Biochemist: Which surface of the target does the binder cover?

Structural biologist: A helix rich in charged residues, with the neighbouring loop and strand, on inorganic diphosphatase from a Vulcanimicrobiota bacterium. The structures and binding changes we discuss are all computed, and none is measured.

Biochemist: The target sequence is MGKAQINPTNYDAIPTYVPHEKEKLVYAVIETPAQTRHKYAFDPAYGIMQLKQTLAEGLTWPYDYGFVPQTLAEDGDPTDVLVISDAPTISGCLLKARIIGAILLKKNGTINNRLIACLPRQEGVALKTDGFDEIKDVPKDTMDGIERFLVEYSEVEGNAIEYKGTCSRKKAFAMIEADRKRRKRAKKSS

The starting 63-residue minibinder is MSEYERYLVEYIREVKARIKEIKKAAKTKDPAEARQAAIRENNLRLLLRILRRMLRNYREEHA

Structure prediction before any mutation:
Amino acid sequence: MGKAQINPTNYDAIPTYVPHEKEKLVYAVIETPAQTRHKYAFDPAYGIMQLKQTLAEGLTWPYDYGFVPQTLAEDGDPTDVLVISDAPTISGCLLKARIIGAILLKKNGTINNRLIACLPRQEGVALKTDGFDEIKDVPKDTMDGIERFLVEYSEVEGNAIEYKGTCSRKKAFAMIEADRKRRKRAKKSS
Amino acid sequence: MSEYERYLVEYIREVKARIKEIKKAAKTKDPAEARQAAIRENNLRLLLRILRRMLRNYREEHA
Repeated sequence: MGKAQINPTNYDAIPTYVPHEKEKLVYAVIETPAQTRHKYAFDPAYGIMQLKQTLAEGLTWPYDYGFVPQTLAEDGDPTDVLVISDAPTISGCLLKARIIGAILLKKNGTINNRLIACLPRQEGVALKTDGFDEIKDVPKDTMDGIERFLVEYSEVEGNAIEYKGTCSRKKAFAMIEADRKRRKRAKKSS
Repeated sequence: MSEYERYLVEYIREVKARIKEIKKAAKTKDPAEARQAAIRENNLRLLLRILRRMLRNYREEHA
């Protein structure tokens, strides 16, 4: 009789911060890979990724999109993250994210920020994003592309979006810590 | 004019036309339709701002 020793759909077991690293990194679970017309999101009731919608022809995710485990943002979902890279990962992929800031948004009057991250630096492997420590280091066209996509996507959804700018890496970590504490408080109350 | 610059110019023109159409439709007496029109106009004006910035940046880079 087979025994389920691994439950890959239990993302709540993954800590927010990557332990034992020289650089402060967070875990991210990718829900929606770059370059797809589809939006996937984790369904905690079923413990699996769900296809939520298909975007209009010609509209694709510019970068991997997911969440930081063990966080609770003000909108009631885990903290969202976009991971800048030159290739997509896959839905359900766990990666280590090097946070460089956040895009500050409201959607229908509710705070709905997006962390912006890169893959970690690797010895012997040079990535184009290795020089990005803050959002100001990201090429203007890259940031404009992300912002354009978020607005185009909100227009398709019929959601009002209010762009409030960007914030520093330091402030993005403060946001992650606030969302982690919020998650911790909510868990104690259940 | 490059293909990319032409694309941005044309997209800006299209967005401006859509804003004009939505503002005309927002004169309806139906509050629900007027609210939806306002939401769409707000999003399109943000998109217009982004597209204009993209065009400006492109022209500066290739001046």

What does N42K do?

Structural biologist: Asn42, on the binder's second helix, hydrogen-bonds to the backbone of target Ile161. The mutant scores far above the starting design and becomes the parent. Lysine gives up that bond and only grazes target Tyr163. Its charge may suit this acidic surface, but the contacts don't explain so large a gain.

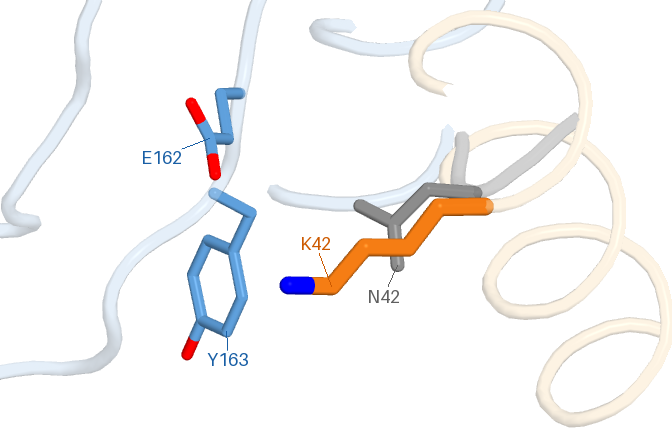
N42K near target Glu162 and Tyr163, with the old binder overlaid on the new pose; old side chains are gray, new ones orange and target residues blue. Throughout, dashed lines are the polar contacts of just the one model drawn; the text follows the consensus of the predictions, so the two can differ.

Biochemist: What about A26G, Q36K and R49K together?

Structural biologist: Binder Gln36 brushes target Asn108 and Ala160, while Ala26 and Arg49 have no lasting contact. Predicted affinity is about unchanged, so the parent stays. None of the new side chains engages the target.

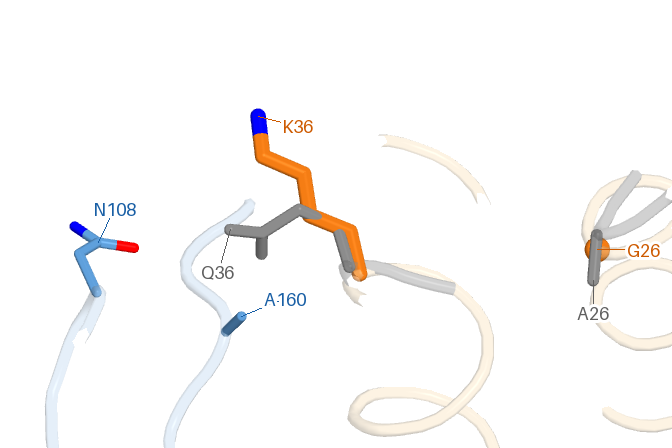
Q36K and A26G, with target Asn108 and Ala160.

Biochemist: And I50R?

Structural biologist: Binder Ile50 rests against Asp144, Glu147 and Arg148 on the target helix. The mutant is predicted to bind far worse, and cannot be placed reliably. Arginine might seem suited to the two acids, but this spot probably needs a compact hydrophobic group against the stems of those side chains.

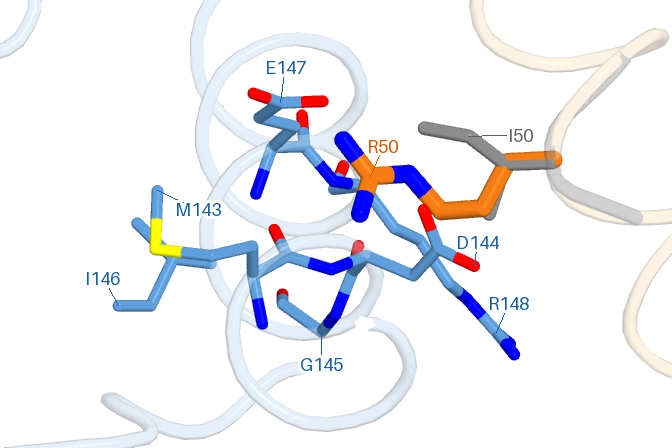
I50R overlaid on the parent's pose, beside target residues Met143 through Arg148.

Biochemist: How does the combination of R40L, L47T and M54F fare?

Structural biologist: On the binder's second helix, Arg40 forms a salt bridge with target Glu155, Leu47 lies against Arg148 and Val151, and Met54 against Asp144 and Arg148. Predicted affinity falls sharply, leaving the binding geometry uncertain. Losing the bridge or shrinking the leucine could be responsible, but the replacements aren't separated here.

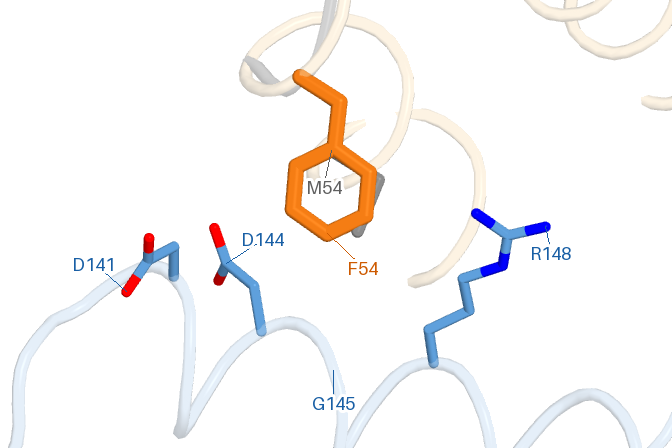
M54F overlaid on the parent's pose, with target Asp141, Asp144, Gly145 and Arg148.

Biochemist: What happens with V9E, L46I and I50L?

Structural biologist: Binder Val9 has no regular partner, Leu46 skims target Glu147 and Val151, and Ile50 sits on the target helix as before. This mutant scores far below the parent, with no dependable docking. Exact shape may matter at 46 or 50, though the glutamate could also contribute.

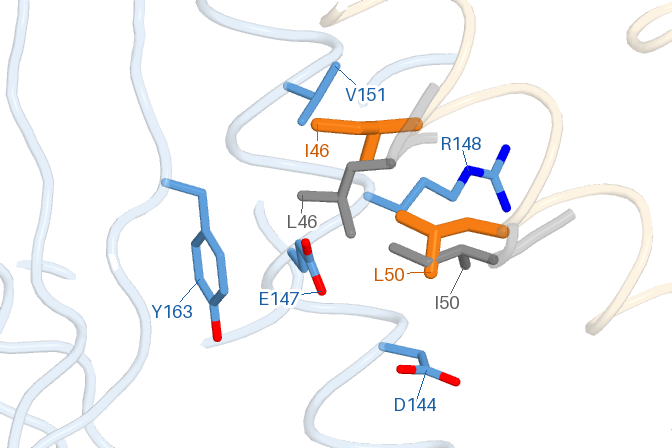
I50L and L46I, with target Asp144, Glu147, Arg148, Val151 and Tyr163.

Biochemist: And I22A, A26G and L51V?

Structural biologist: Of these binder residues, only Leu51 touches the target, at Arg148. The set is expected to enhance affinity and becomes the parent. Valine lets go of Arg148, as do binder Tyr7 and Met54 in large part, while Tyr11 now lies against it and hydrogen-bonds to it. Binder Arg18 gains a salt bridge to target Glu152. Smaller side chains may let the first helix settle differently, but no single replacement can be credited.

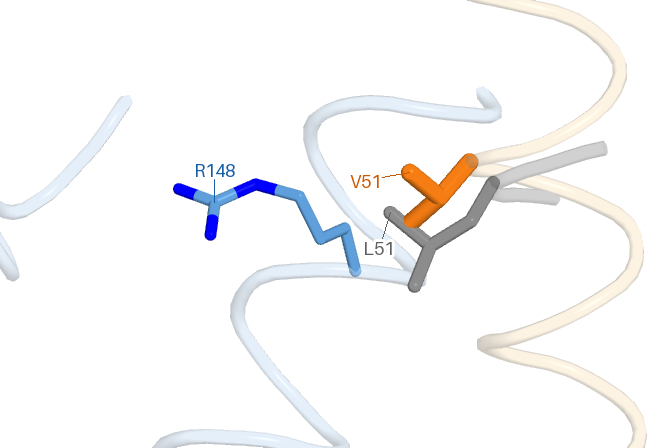
L51V beside target Arg148.

Biochemist: What does E10G change?

Structural biologist: Glu10, on the binder's first helix, makes no persistent target contact. The mutant scores level with the parent and is not kept. Glycine makes none either, so this side chain seems dispensable.

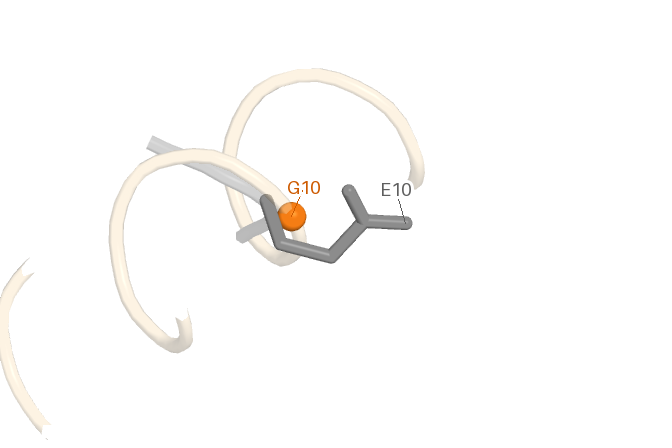
E10G, with no target residue near enough to draw.

Biochemist: How about R18N, L46N and R53H?

Structural biologist: Binder Arg18 pairs with target Glu152 and Glu155, and Leu46 lightly meets Glu147 and Val151. Arg53 pairs with Asp144, close to the like charge of Lys140. Together the replacements are expected to hurt badly. Asn18 loses contact, Asn46 and His53 make only glancing ones, and binder Tyr11 loses its bond to Arg148. Removing salt bridges at both ends of the target helix is a plausible cause.

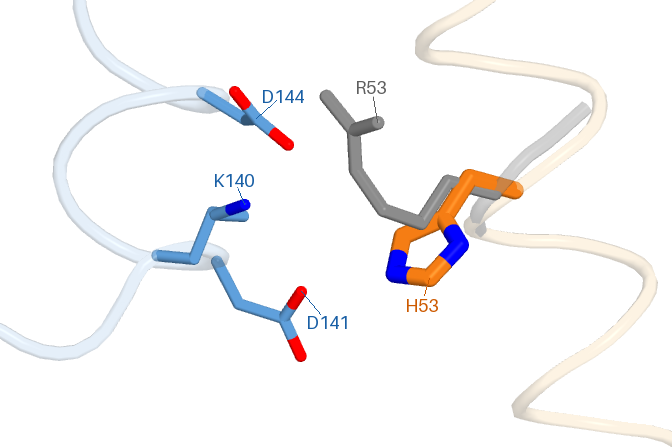
R53H with target Lys140, Asp141 and Asp144.

Biochemist: And M54F alone?

Structural biologist: In this parent, binder Met54 only grazes target Arg148. Predicted affinity holds steady, and the parent stays. Phenylalanine leans on target Asp144, and binder Asn57 gains a hydrogen bond to Asp141, without evident benefit. That tolerance points to R40L or L47T in the earlier triple mutant, although the parent has since changed.

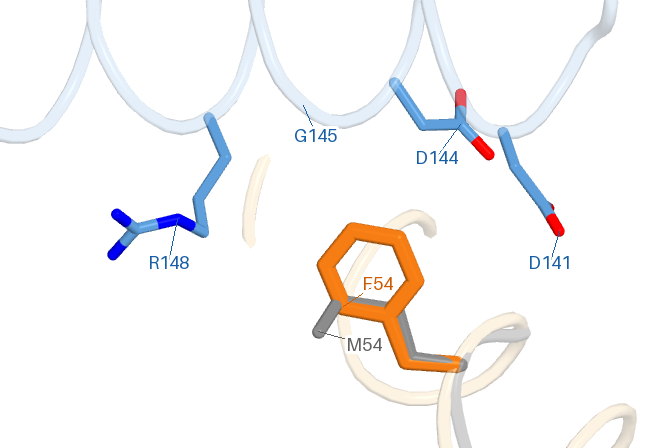
M54F with target Asp141, Asp144, Gly145 and Arg148.

Biochemist: What comes of Y11R, I39W and L47N?

Structural biologist: Binder Tyr11 hydrogen-bonds to target Arg148 and Glu152, Ile39 covers Ala160 and Glu162, and Leu47 lies on Arg148, Val151 and Glu152. The mutant is predicted to bind much worse, and its placement is unreliable. Charge repulsion from Arg148, excess bulk at 39 or lost hydrophobic contact at 47 could each contribute.

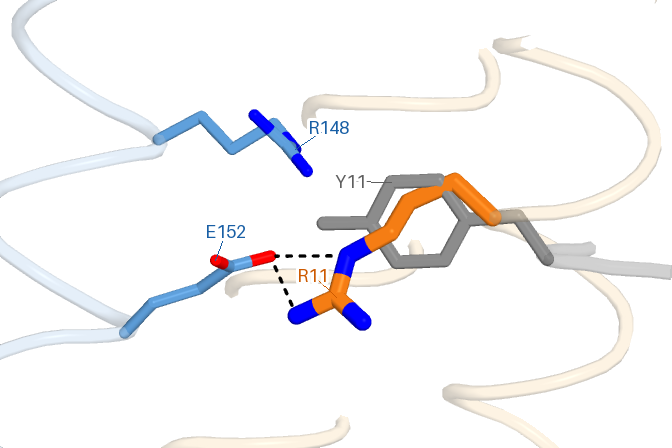
Y11R with target Arg148 and Glu152.

Biochemist: And I50K?

Structural biologist: Binder Ile50 still nestles against target Asp144, Glu147 and Arg148. Predicted affinity falls steeply. Lysine keeps those contacts and even forms salt bridges with both acids, though it comes near target Lys140. As with arginine, charge pairing apparently cannot make up for a snug hydrophobic fit.

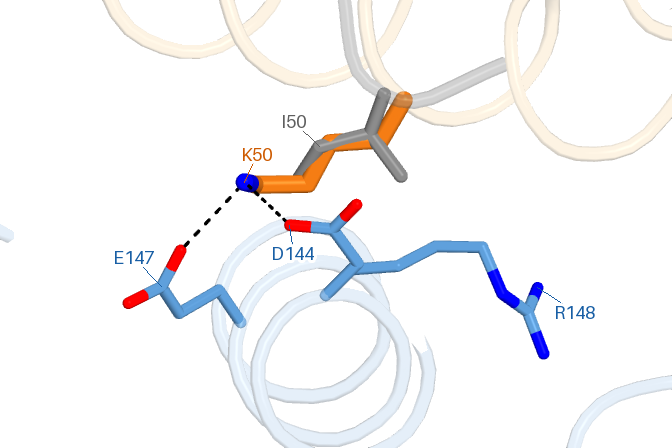
I50K with target Asp144, Glu147 and Arg148.

Biochemist: What about R35K, Q36K and R49K?

Structural biologist: Binder Gln36 brushes target Ala160, and neither arginine holds on to the target. The mutant scores above the parent and takes its place. Contacts are essentially unchanged, so they don't explain the gain. Q36K and R49K appeared in an earlier neutral mutant, but the different background prevents crediting R35K alone.

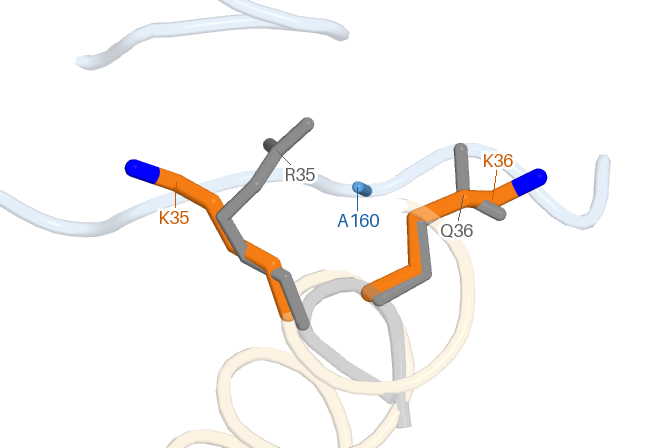
Q36K and R35K with target Ala160.

Biochemist: How does L44N do?

Structural biologist: Binder Leu44 rests on target Glu155. The replacement is expected to reduce affinity. Asparagine hydrogen-bonds to that glutamate, but binder Arg18 loses its salt bridge to it. The new bond is probably a poor exchange for the bridge and the leucine's nonpolar contact.

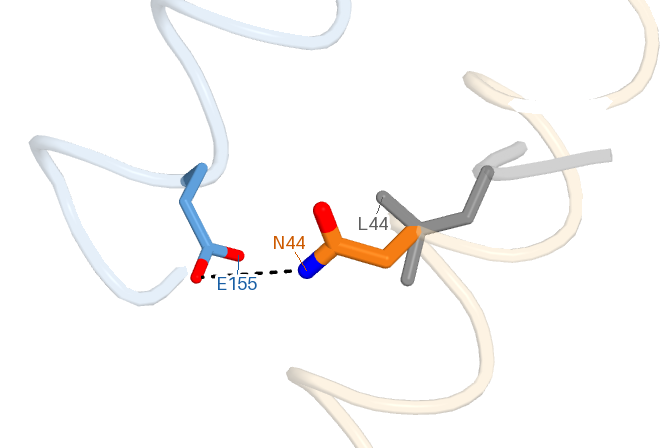
L44N beside target Glu155.

Biochemist: And Y11W?

Structural biologist: Binder Tyr11 lies against target Arg148 and Glu152 and hydrogen-bonds to both. The mutant scores far below the parent, with no trustworthy arrangement of the complex. Tryptophan is larger and lacks the hydroxyl, so being aromatic seems insufficient here.

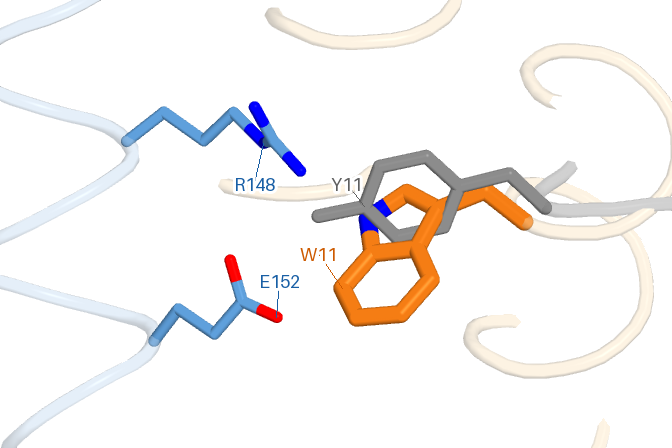
Y11W with target Arg148 and Glu152.

Biochemist: What does N43V do?

Structural biologist: Binder Asn43 touches target Val151 and hydrogen-bonds to the backbone of Ile161. The mutant is predicted to bind far worse. Valine contacts Glu155 and Ile161, but its side chain cannot hydrogen-bond, which likely leaves the strand edge without a partner.

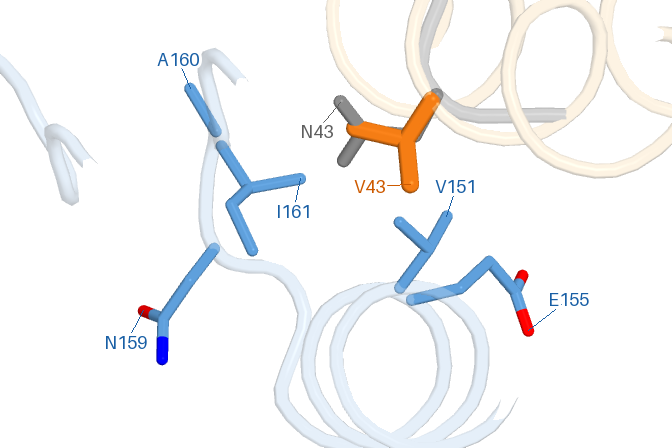
N43V, with the old binder overlaid on the new pose, near target Val151, Glu155, Asn159, Ala160 and Ile161.

Biochemist: And Y11G, L46I and R53V?

Structural biologist: Binder Tyr11 holds target Arg148 and Glu152, Leu46 skims Glu147 and Val151, and Arg53 lies along Lys140 while pairing with Asp144. Predicted affinity falls greatly, and the binder's position is uncertain. Losing the tyrosine fits the other results at 11, but the missing salt bridge and L46I may share responsibility.

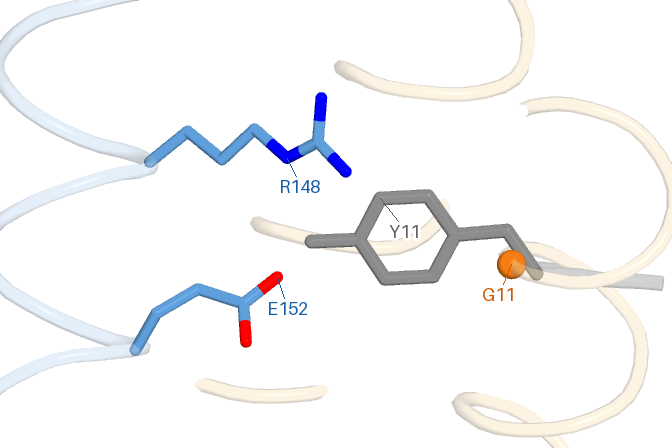
Y11G with target Arg148 and Glu152.

Biochemist: Which design comes out best overall?

Structural biologist: The one carrying I22A, A26G, R35K, Q36K, N42K, R49K and L51V. It scores far above the start, with a confidently modelled interface. Its sequence is MSEYERYLVEYIREVKARIKEAKKAGKTKDPAEAKKAAIREKNLRLLLKIVRRMLRNYREEHA

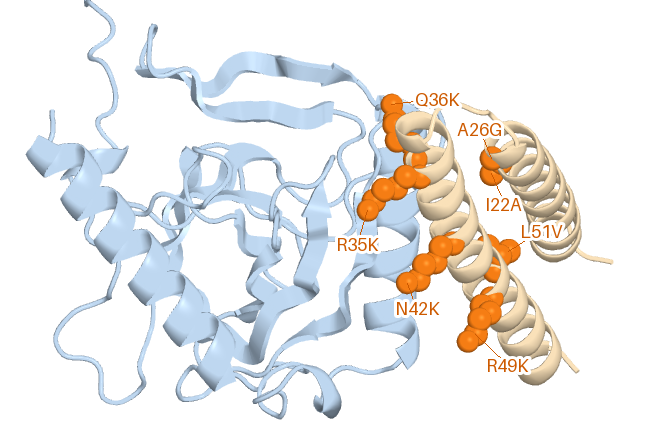
The final complex, with the target pale blue, the binder pale orange and side chains that differ from the start as orange spheres.

Biochemist: So what does this target want from a binder?

Structural biologist: The predictions favor nonpolar contact along its charged helix, flanked by polar anchors. Single replacements support binder Ile50 against target Asp144, Glu147 and Arg148, Leu44 against Glu155, Tyr11 bonding to Arg148 and Glu152, and Asn43 bonding to the Ile161 backbone. They also favor lysine over asparagine at 42.

Binder Ile39 and Leu47 add hydrophobic contact, while Arg18, Arg40 and Arg53 pair with the target's acids, though these five are changed only in combinations. Positions 10 and 54 tolerate the replacements tried. The predictions argue against positive charge at 50, a polar residue at 44, losing the hydrogen bond at 43 or replacing Tyr11, even when the new side chain offers fresh contacts.